# Reading an antibody interface with an enterococcal ArsC/Spx/MgsR protein

Our target is an ArsC/Spx/MgsR family protein from an unclassified Enterococcus, possibly just one domain of it.

Here is its sequence: MLTVYSSQNCTSSIKTKRWLEKNNVDFIEKSIAPQSMKSKDIKLLLRMIEDGPSELLNIYYKNIYCEFINHLNINELKFFLNDKPYVIQTPILVDEFRIVTGYNEFELLRFLPKRIERFDLASI

Our starting binder is an antibody Fv: VH: EVQLVESGGGLVKPGGSLKLSCTASGFTFSNFEMSWVRQTPEKRLEWVAFITFNGEYKYYPDTVKGRFTISRDNAENTLYLQMSSLKSEDTAIYYCAREYAPSIDYWGLGTTLTVSS VL: DIQMTQSPSSLSASLGGRVTITCKASQDIFRFLAWYQHKPGKGPRLLIHYASKLQPGIPSRFSGSGSGRDYSFSISNLEPEDVATYYCLQLLGSRSFGAGTKLELK

The site is largely helical and rich in aromatics, including Y61, Y65, F68, F79, F80 and Y86, with charged residues such as E76, D83 and K84 nearby. Nothing here is measured in a lab: the structures are predicted, and a computed score decides each outcome.

Each variant is compared with the incumbent, the best design so far. Numbering is sequential along each chain. Antibody residues are labelled heavy-chain or light-chain, and unlabelled ones are the target's.

## The CDR1 loops and their neighbors

We begin with heavy-chain T52L + light-chain F32H. The threonine rests against Y86, and the phenylalanine against F68, L72, E76 and F80. The calculation strongly disfavors this variant. No reliable pose emerges, so we can only guess that leucine crowds Y86 or that histidine is too polar for its oily surroundings.

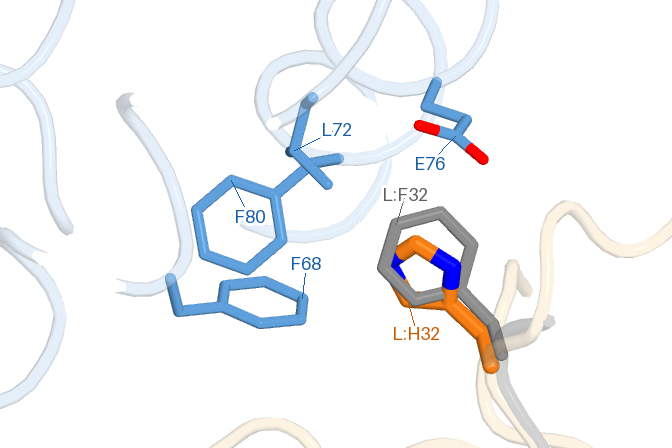
Light-chain F32H, superposed on the incumbent's pose near F68, L72, E76 and F80, with the old side chain gray, the new one orange and target residues blue. Each close-up shows one of several predicted models, with close polar atoms joined by dashes; a bond that most other predictions lack is treated as absent in the text.

Next is heavy-chain E33W + light-chain F30I. The glutamate hydrogen-bonds to Y61 and touches Y86, while the phenylalanine lies along N75, E76 and F79. Predicted binding is greatly reduced, and the complex has no dependable arrangement. Tryptophan cannot accept a hydrogen bond as glutamate does, which may matter, but losing the light-chain ring could too.

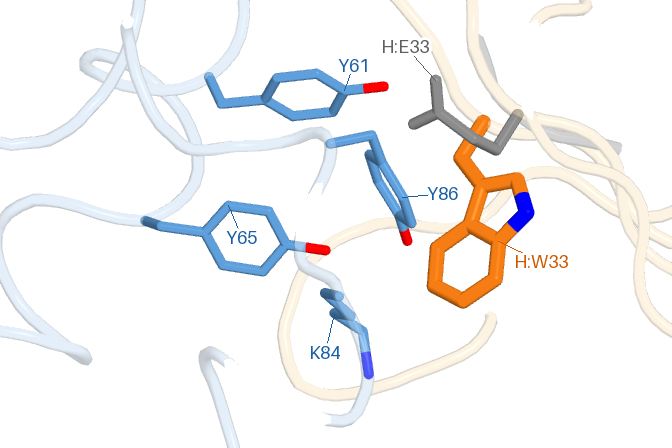
Heavy-chain E33W with Y61, Y65, K84 and Y86.

Now take heavy-chain Y100F + light-chain F32E. The tyrosine contacts I64, and the phenylalanine is the one beside F68 and F80. This variant is far inferior by the score. Its placement is uncertain too, though a carboxylate among hydrophobic residues and near E76 seems a likelier liability than a missing hydroxyl.

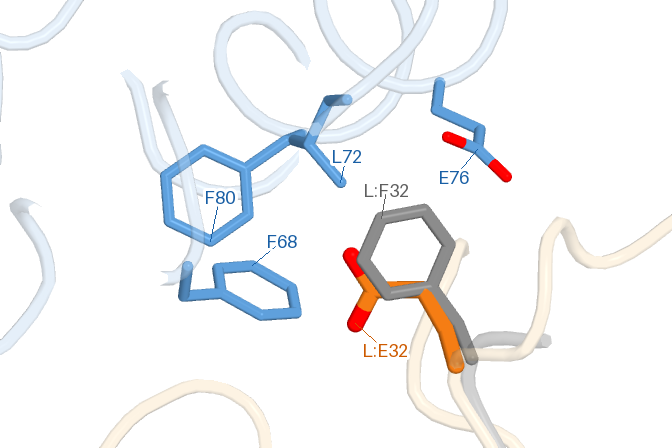
Light-chain F32E, superposed on the incumbent's pose near F68, L72, E76 and F80.

## Heavy-chain CDR2 and light-chain CDR3

Consider heavy-chain E56G + light-chain L92F, where the glutamate leans on N9 and the leucine on F79. The pair is predicted to improve binding and becomes the incumbent. The pose shifts: the new ring meets F68, F79 and F80, and its backbone hydrogen-bonds to K84. The glycine only grazes Q8 and N9, but heavy-chain N54 now hydrogen-bonds to N9 and heavy-chain Y57 reaches S7, while heavy-chain E33 and heavy-chain F53 lose packing against Y61. Aromatic packing and a more flexible loop could both contribute.

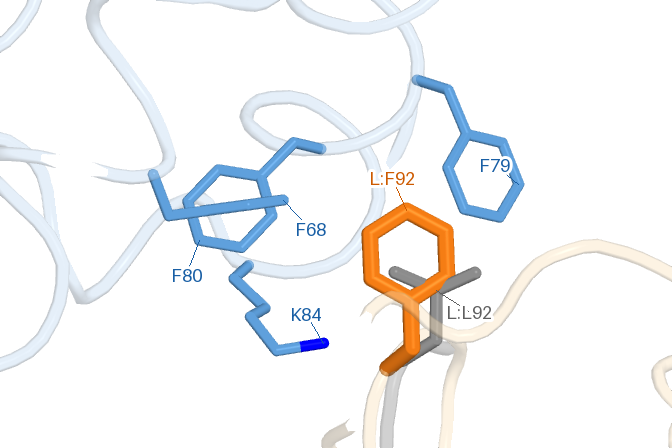
Light-chain L92F with F68, F79, F80 and K84, the earlier binder superposed.

From there we try heavy-chain G56P + heavy-chain Y57I + light-chain R95L. The glycine skims Q8 and N9, and the arginine skims Y86. The tyrosine spans S7, I32, P34, P85 and Y86, hydrogen-bonding to the I32 backbone. Predicted binding drops sharply, with no trustworthy pose. Isoleucine lacks tyrosine's reach and hydroxyl, and proline may distort the turn.

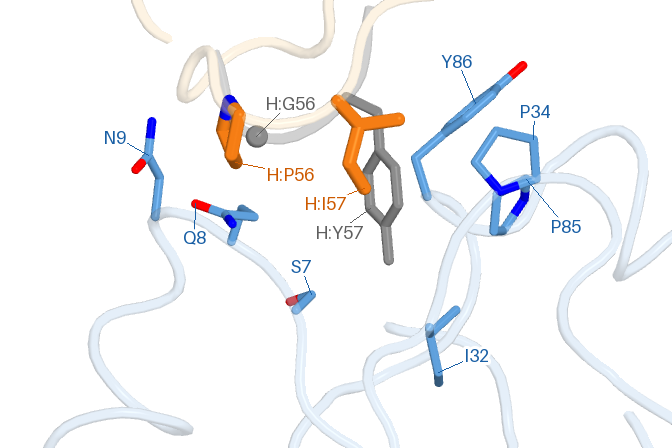
Heavy-chain G56P + heavy-chain Y57I, superposed on the incumbent's pose near S7, N9, I32, P34 and Y86.

Then comes heavy-chain N54Q + heavy-chain G55T + light-chain R95L. The asparagine hydrogen-bonds with N9, the glycine brushes N9, and the arginine brushes Y86. The variant is heavily disfavored by the calculation. The glutamine bonds to N58 instead, the threonine adds little, and the leucine finds no steady partner. Heavy-chain Y57 gains a bond to the Q8 backbone but leaves I32, P34 and P85, suggesting a displaced loop.

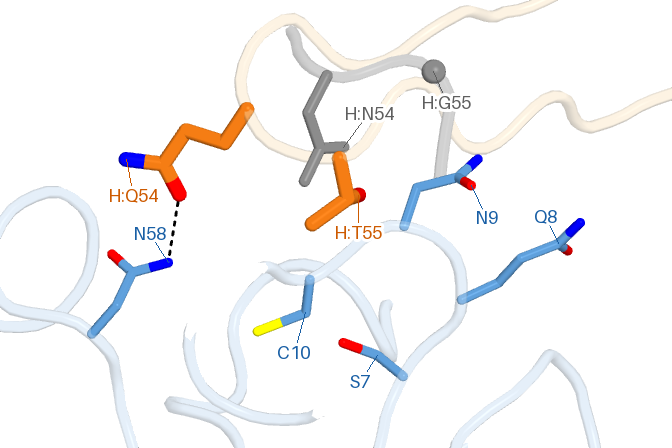
Heavy-chain N54Q + heavy-chain G55T with S7, Q8, N9, C10 and N58.

## Around F68 and Y86

Our next pair is heavy-chain N31K + light-chain F32L. The asparagine has no stable contact, and the phenylalanine now sits against Y65 and F68. These replacements are predicted to boost binding, and both are carried forward. The lysine also stays off the target, the leucine keeps the same partners, and light-chain F30 gains contact with E76. A smaller hydrophobe may let neighboring rings settle, though we cannot separate its effect from the lysine's.

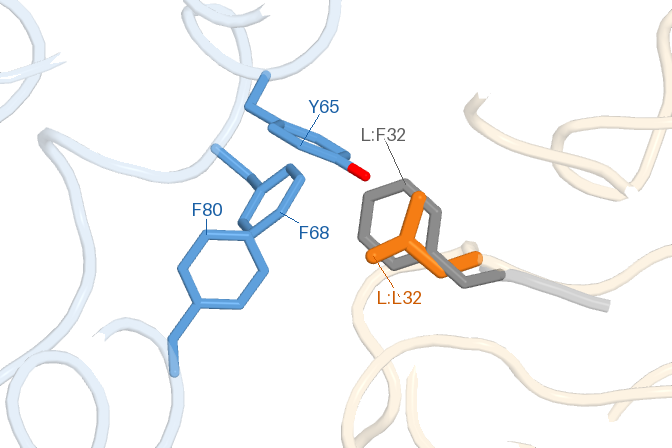
Light-chain F32L with Y65, F68 and F80.

Now look at light-chain Y50N + light-chain F92N + light-chain S94G. The tyrosine hydrogen-bonds to E67, the phenylalanine nestles against F68, F79 and F80, and the latter two positions make backbone bonds to K84 and D83, respectively. By the score, this is much inferior. Both backbone bonds survive, but the E67 bond and the aromatic packing vanish. Backbone bonds alone apparently cannot sustain this interface.

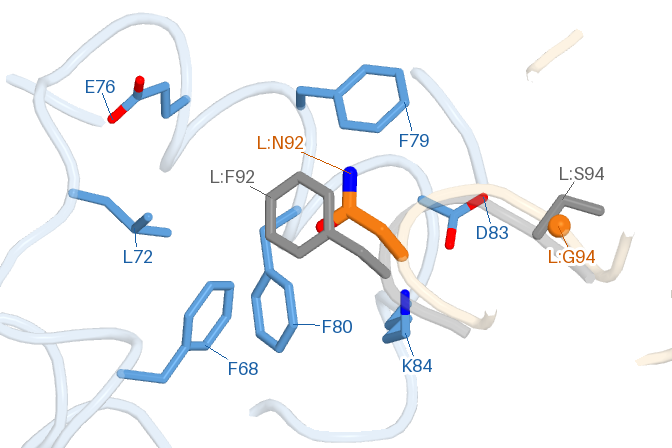
Light-chain F92N + light-chain S94G with F68, F79, F80, D83 and K84.

What about light-chain F30W + light-chain L91S? The phenylalanine covers F68, L72 and E76, and the leucine's backbone bonds to K84. Predicted binding is essentially unchanged, so the incumbent stays. The tryptophan adds H71 and a hydrogen bond to E76, the serine keeps the K84 bond, and light-chain F92 reaches L72. Either the extra contacts are worth little or the serine offsets them.

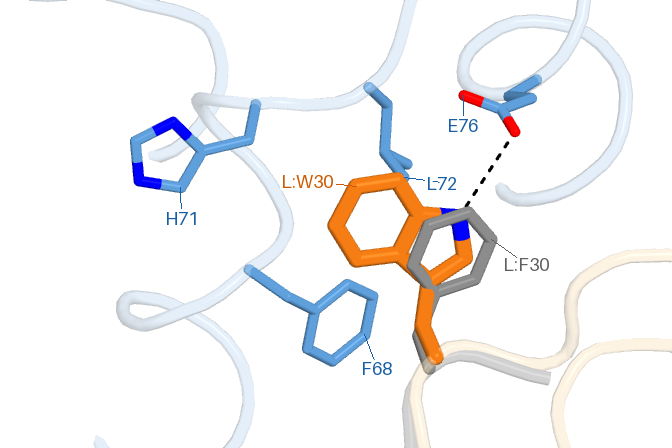
Light-chain F30W with F68, H71, L72 and E76.

We turn to heavy-chain F50Y + heavy-chain T52N, both at positions touching Y86. This pair is predicted to impair binding. The tyrosine holds on to Y86, but the asparagine scarcely reaches it. Heavy-chain N54 also loses its backbone bond to N9, and heavy-chain Y57 loses packing on I32. Added polarity beside Y86 may unsettle the loop.

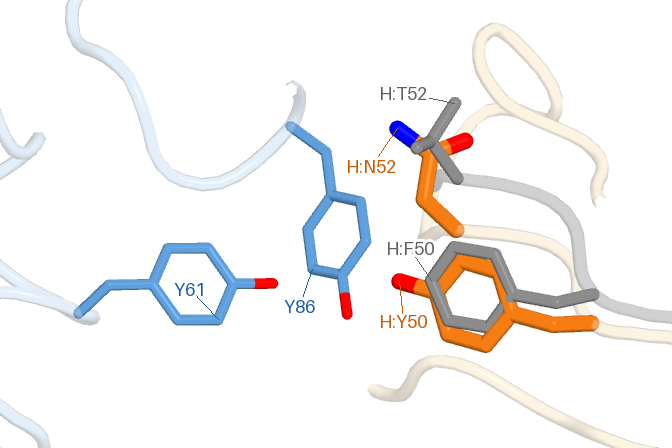
Heavy-chain F50Y + heavy-chain T52N with Y61 and Y86.

## The light-chain face and the P34 edge

Light-chain L32F + light-chain F92L restores two starting residues. The outgoing leucine touches Y65 and F68, and the outgoing phenylalanine F68, F79 and F80. Predicted binding is much reduced. Light-chain position 32 keeps its partners, but the new leucine gives up F79 and F80, and light-chain F30 loses E76. The same two side chains are present, so it seems to matter where the ring sits.

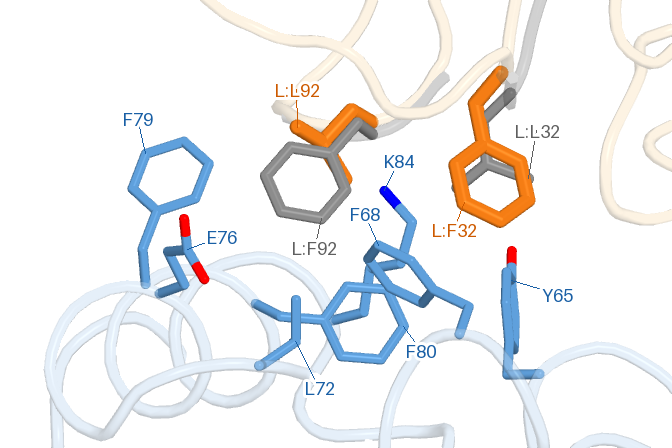
Light-chain L32F + light-chain F92L with Y65, F68, F79, F80 and K84.

Next, light-chain L91S + light-chain F92V alters both residues whose backbones bond to K84, along with the ring against F68, F79 and F80. The calculation disfavors it by a wide margin. The serine merely grazes K84 and the valine D83, while light-chain R95 lies near the like-charged K84. Since the serine appeared earlier without a net penalty, the short valine is the stronger suspect.

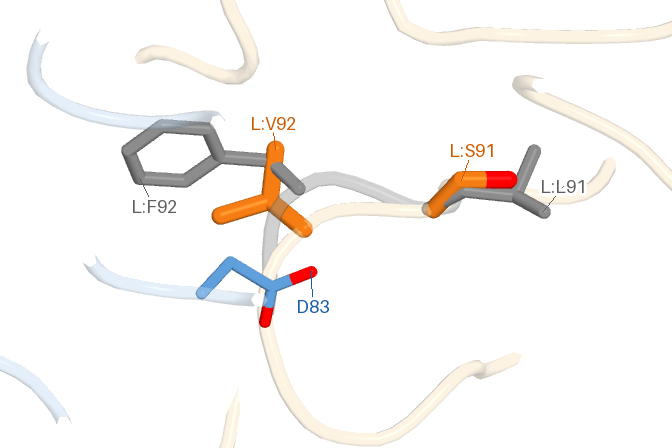
Light-chain L91S + light-chain F92V with D83, the earlier binder superposed.

In light-chain F30L + light-chain G93W, we replace a ring touching F68, L72 and E76 and a glycine lightly contacting F79, D83 and K84. This is predicted to diminish binding greatly. The leucine misses L72, and the tryptophan rests on D83. Light-chain F92 loses F79, and Y65 trades light-chain L32 for heavy-chain CDR3. Bulk in place of glycine may push the loop out of position.

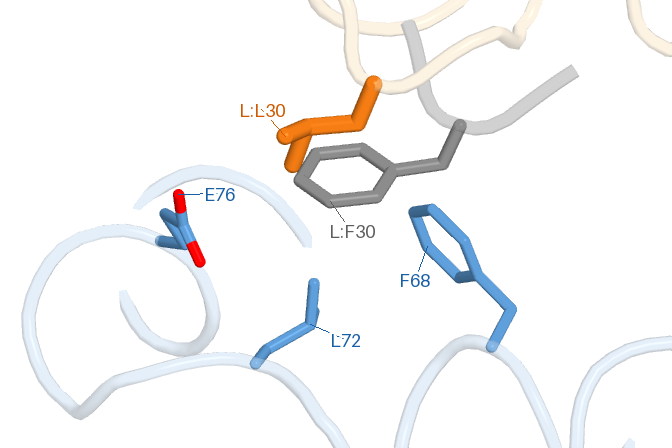
Light-chain F30L with F68, L72 and E76.

Now take heavy-chain Y59I + light-chain F30W + light-chain R95K. The tyrosine lies against P34, P85 and Y86, the phenylalanine against F68, L72 and E76, and the arginine just reaches Y86. The variant is superior by the score and takes over as incumbent. The isoleucine keeps the tyrosine's partners, and the lysine has no lasting contact. The tryptophan again adds H71 and the E76 bond, and light-chain F92 reaches L72. Those contacts also appeared in a neutral variant, so they do not explain the gain by themselves.

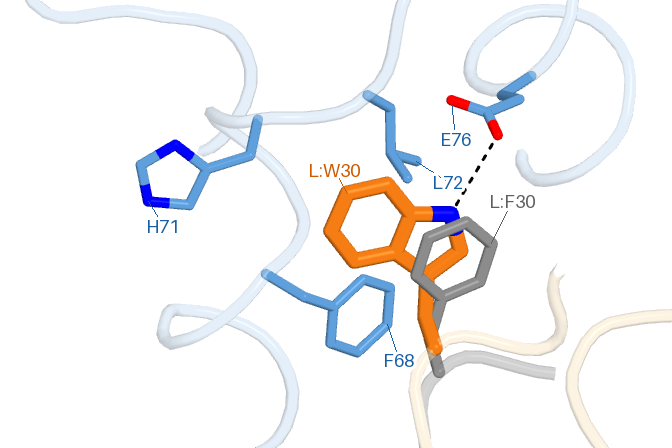
Light-chain F30W with F68, H71, L72 and E76.

Consider heavy-chain I59L + light-chain F92H. The isoleucine contacts P34, P85 and Y86, while the phenylalanine contacts F68, L72, F79 and F80 and bonds to K84 through its backbone. Predicted binding falls steeply. The leucine has no steady partner, the histidine retains only F79, and light-chain W30 loses its E76 bond. A smaller, polar ring probably suits this patch poorly, though the leucine's different branching may also cost something.

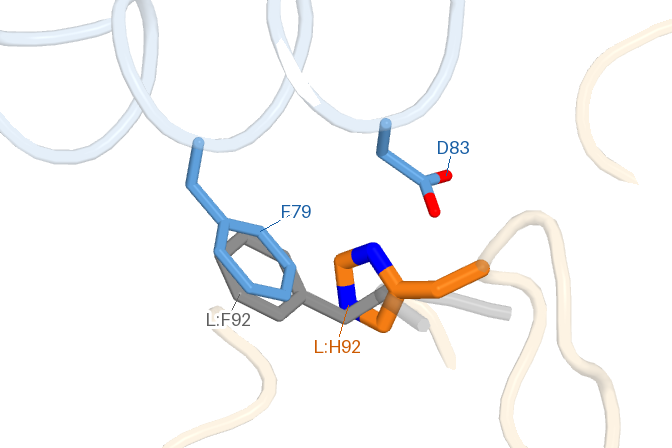
Light-chain F92H with F79 and D83, the earlier binder superposed.

## What this surface asks for

The best design carries heavy-chain N31K + E56G + Y59I and light-chain F30W + F32L + L92F + R95K. The calculation favors it far above the start and gives it a confident interface.

Here is its sequence: VH: EVQLVESGGGLVKPGGSLKLSCTASGFTFSKFEMSWVRQTPEKRLEWVAFITFNGGYKIYPDTVKGRFTISRDNAENTLYLQMSSLKSEDTAIYYCAREYAPSIDYWGLGTTLTVSS VL: DIQMTQSPSSLSASLGGRVTITCKASQDIWRLLAWYQHKPGKGPRLLIHYASKLQPGIPSRFSGSGSGRDYSFSISNLEPEDVATYYCLQLFGSKSFGAGTKLELK

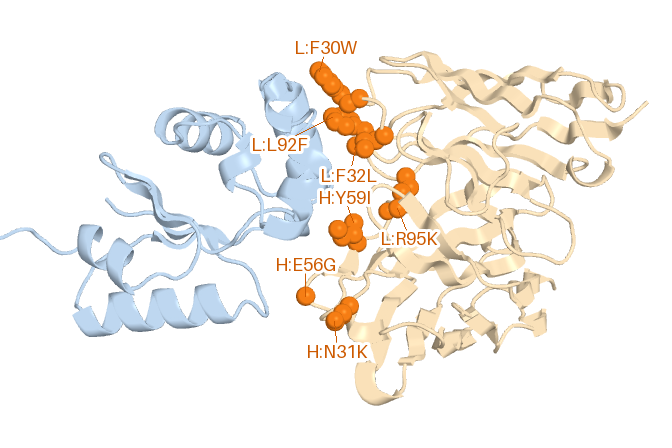
The final complex, with the target pale blue, the binder pale orange and side chains that differ from the start as orange spheres.

The predictions favor hydrophobic coverage of the F68, L72, F79 and F80 patch. Phenylalanine at light-chain 92 is the most consistent theme: every variant removing it fares far worse, although always with other replacements present. Beside it, they favor a large aromatic at light-chain 30 and leucine at light-chain 32.

Around P34, P85 and Y86, the favored design uses heavy-chain F50, heavy-chain T52, heavy-chain Y57 and heavy-chain I59, with glycines in the turn at heavy-chain 55 and 56. Hydrogen bonds border the packing: heavy-chain E33 to Y61, light-chain Y50 to E67, light-chain W30 to E76, and the light-chain CDR3 backbone to D83 and K84.

With the caution that replacements always came in groups, the predictions argue against polar side chains at light-chain 32 and 92, small ones at light-chain 92, bulk at light-chain 93 or heavy-chain 33, and a larger or stiffer heavy-chain CDR2 turn.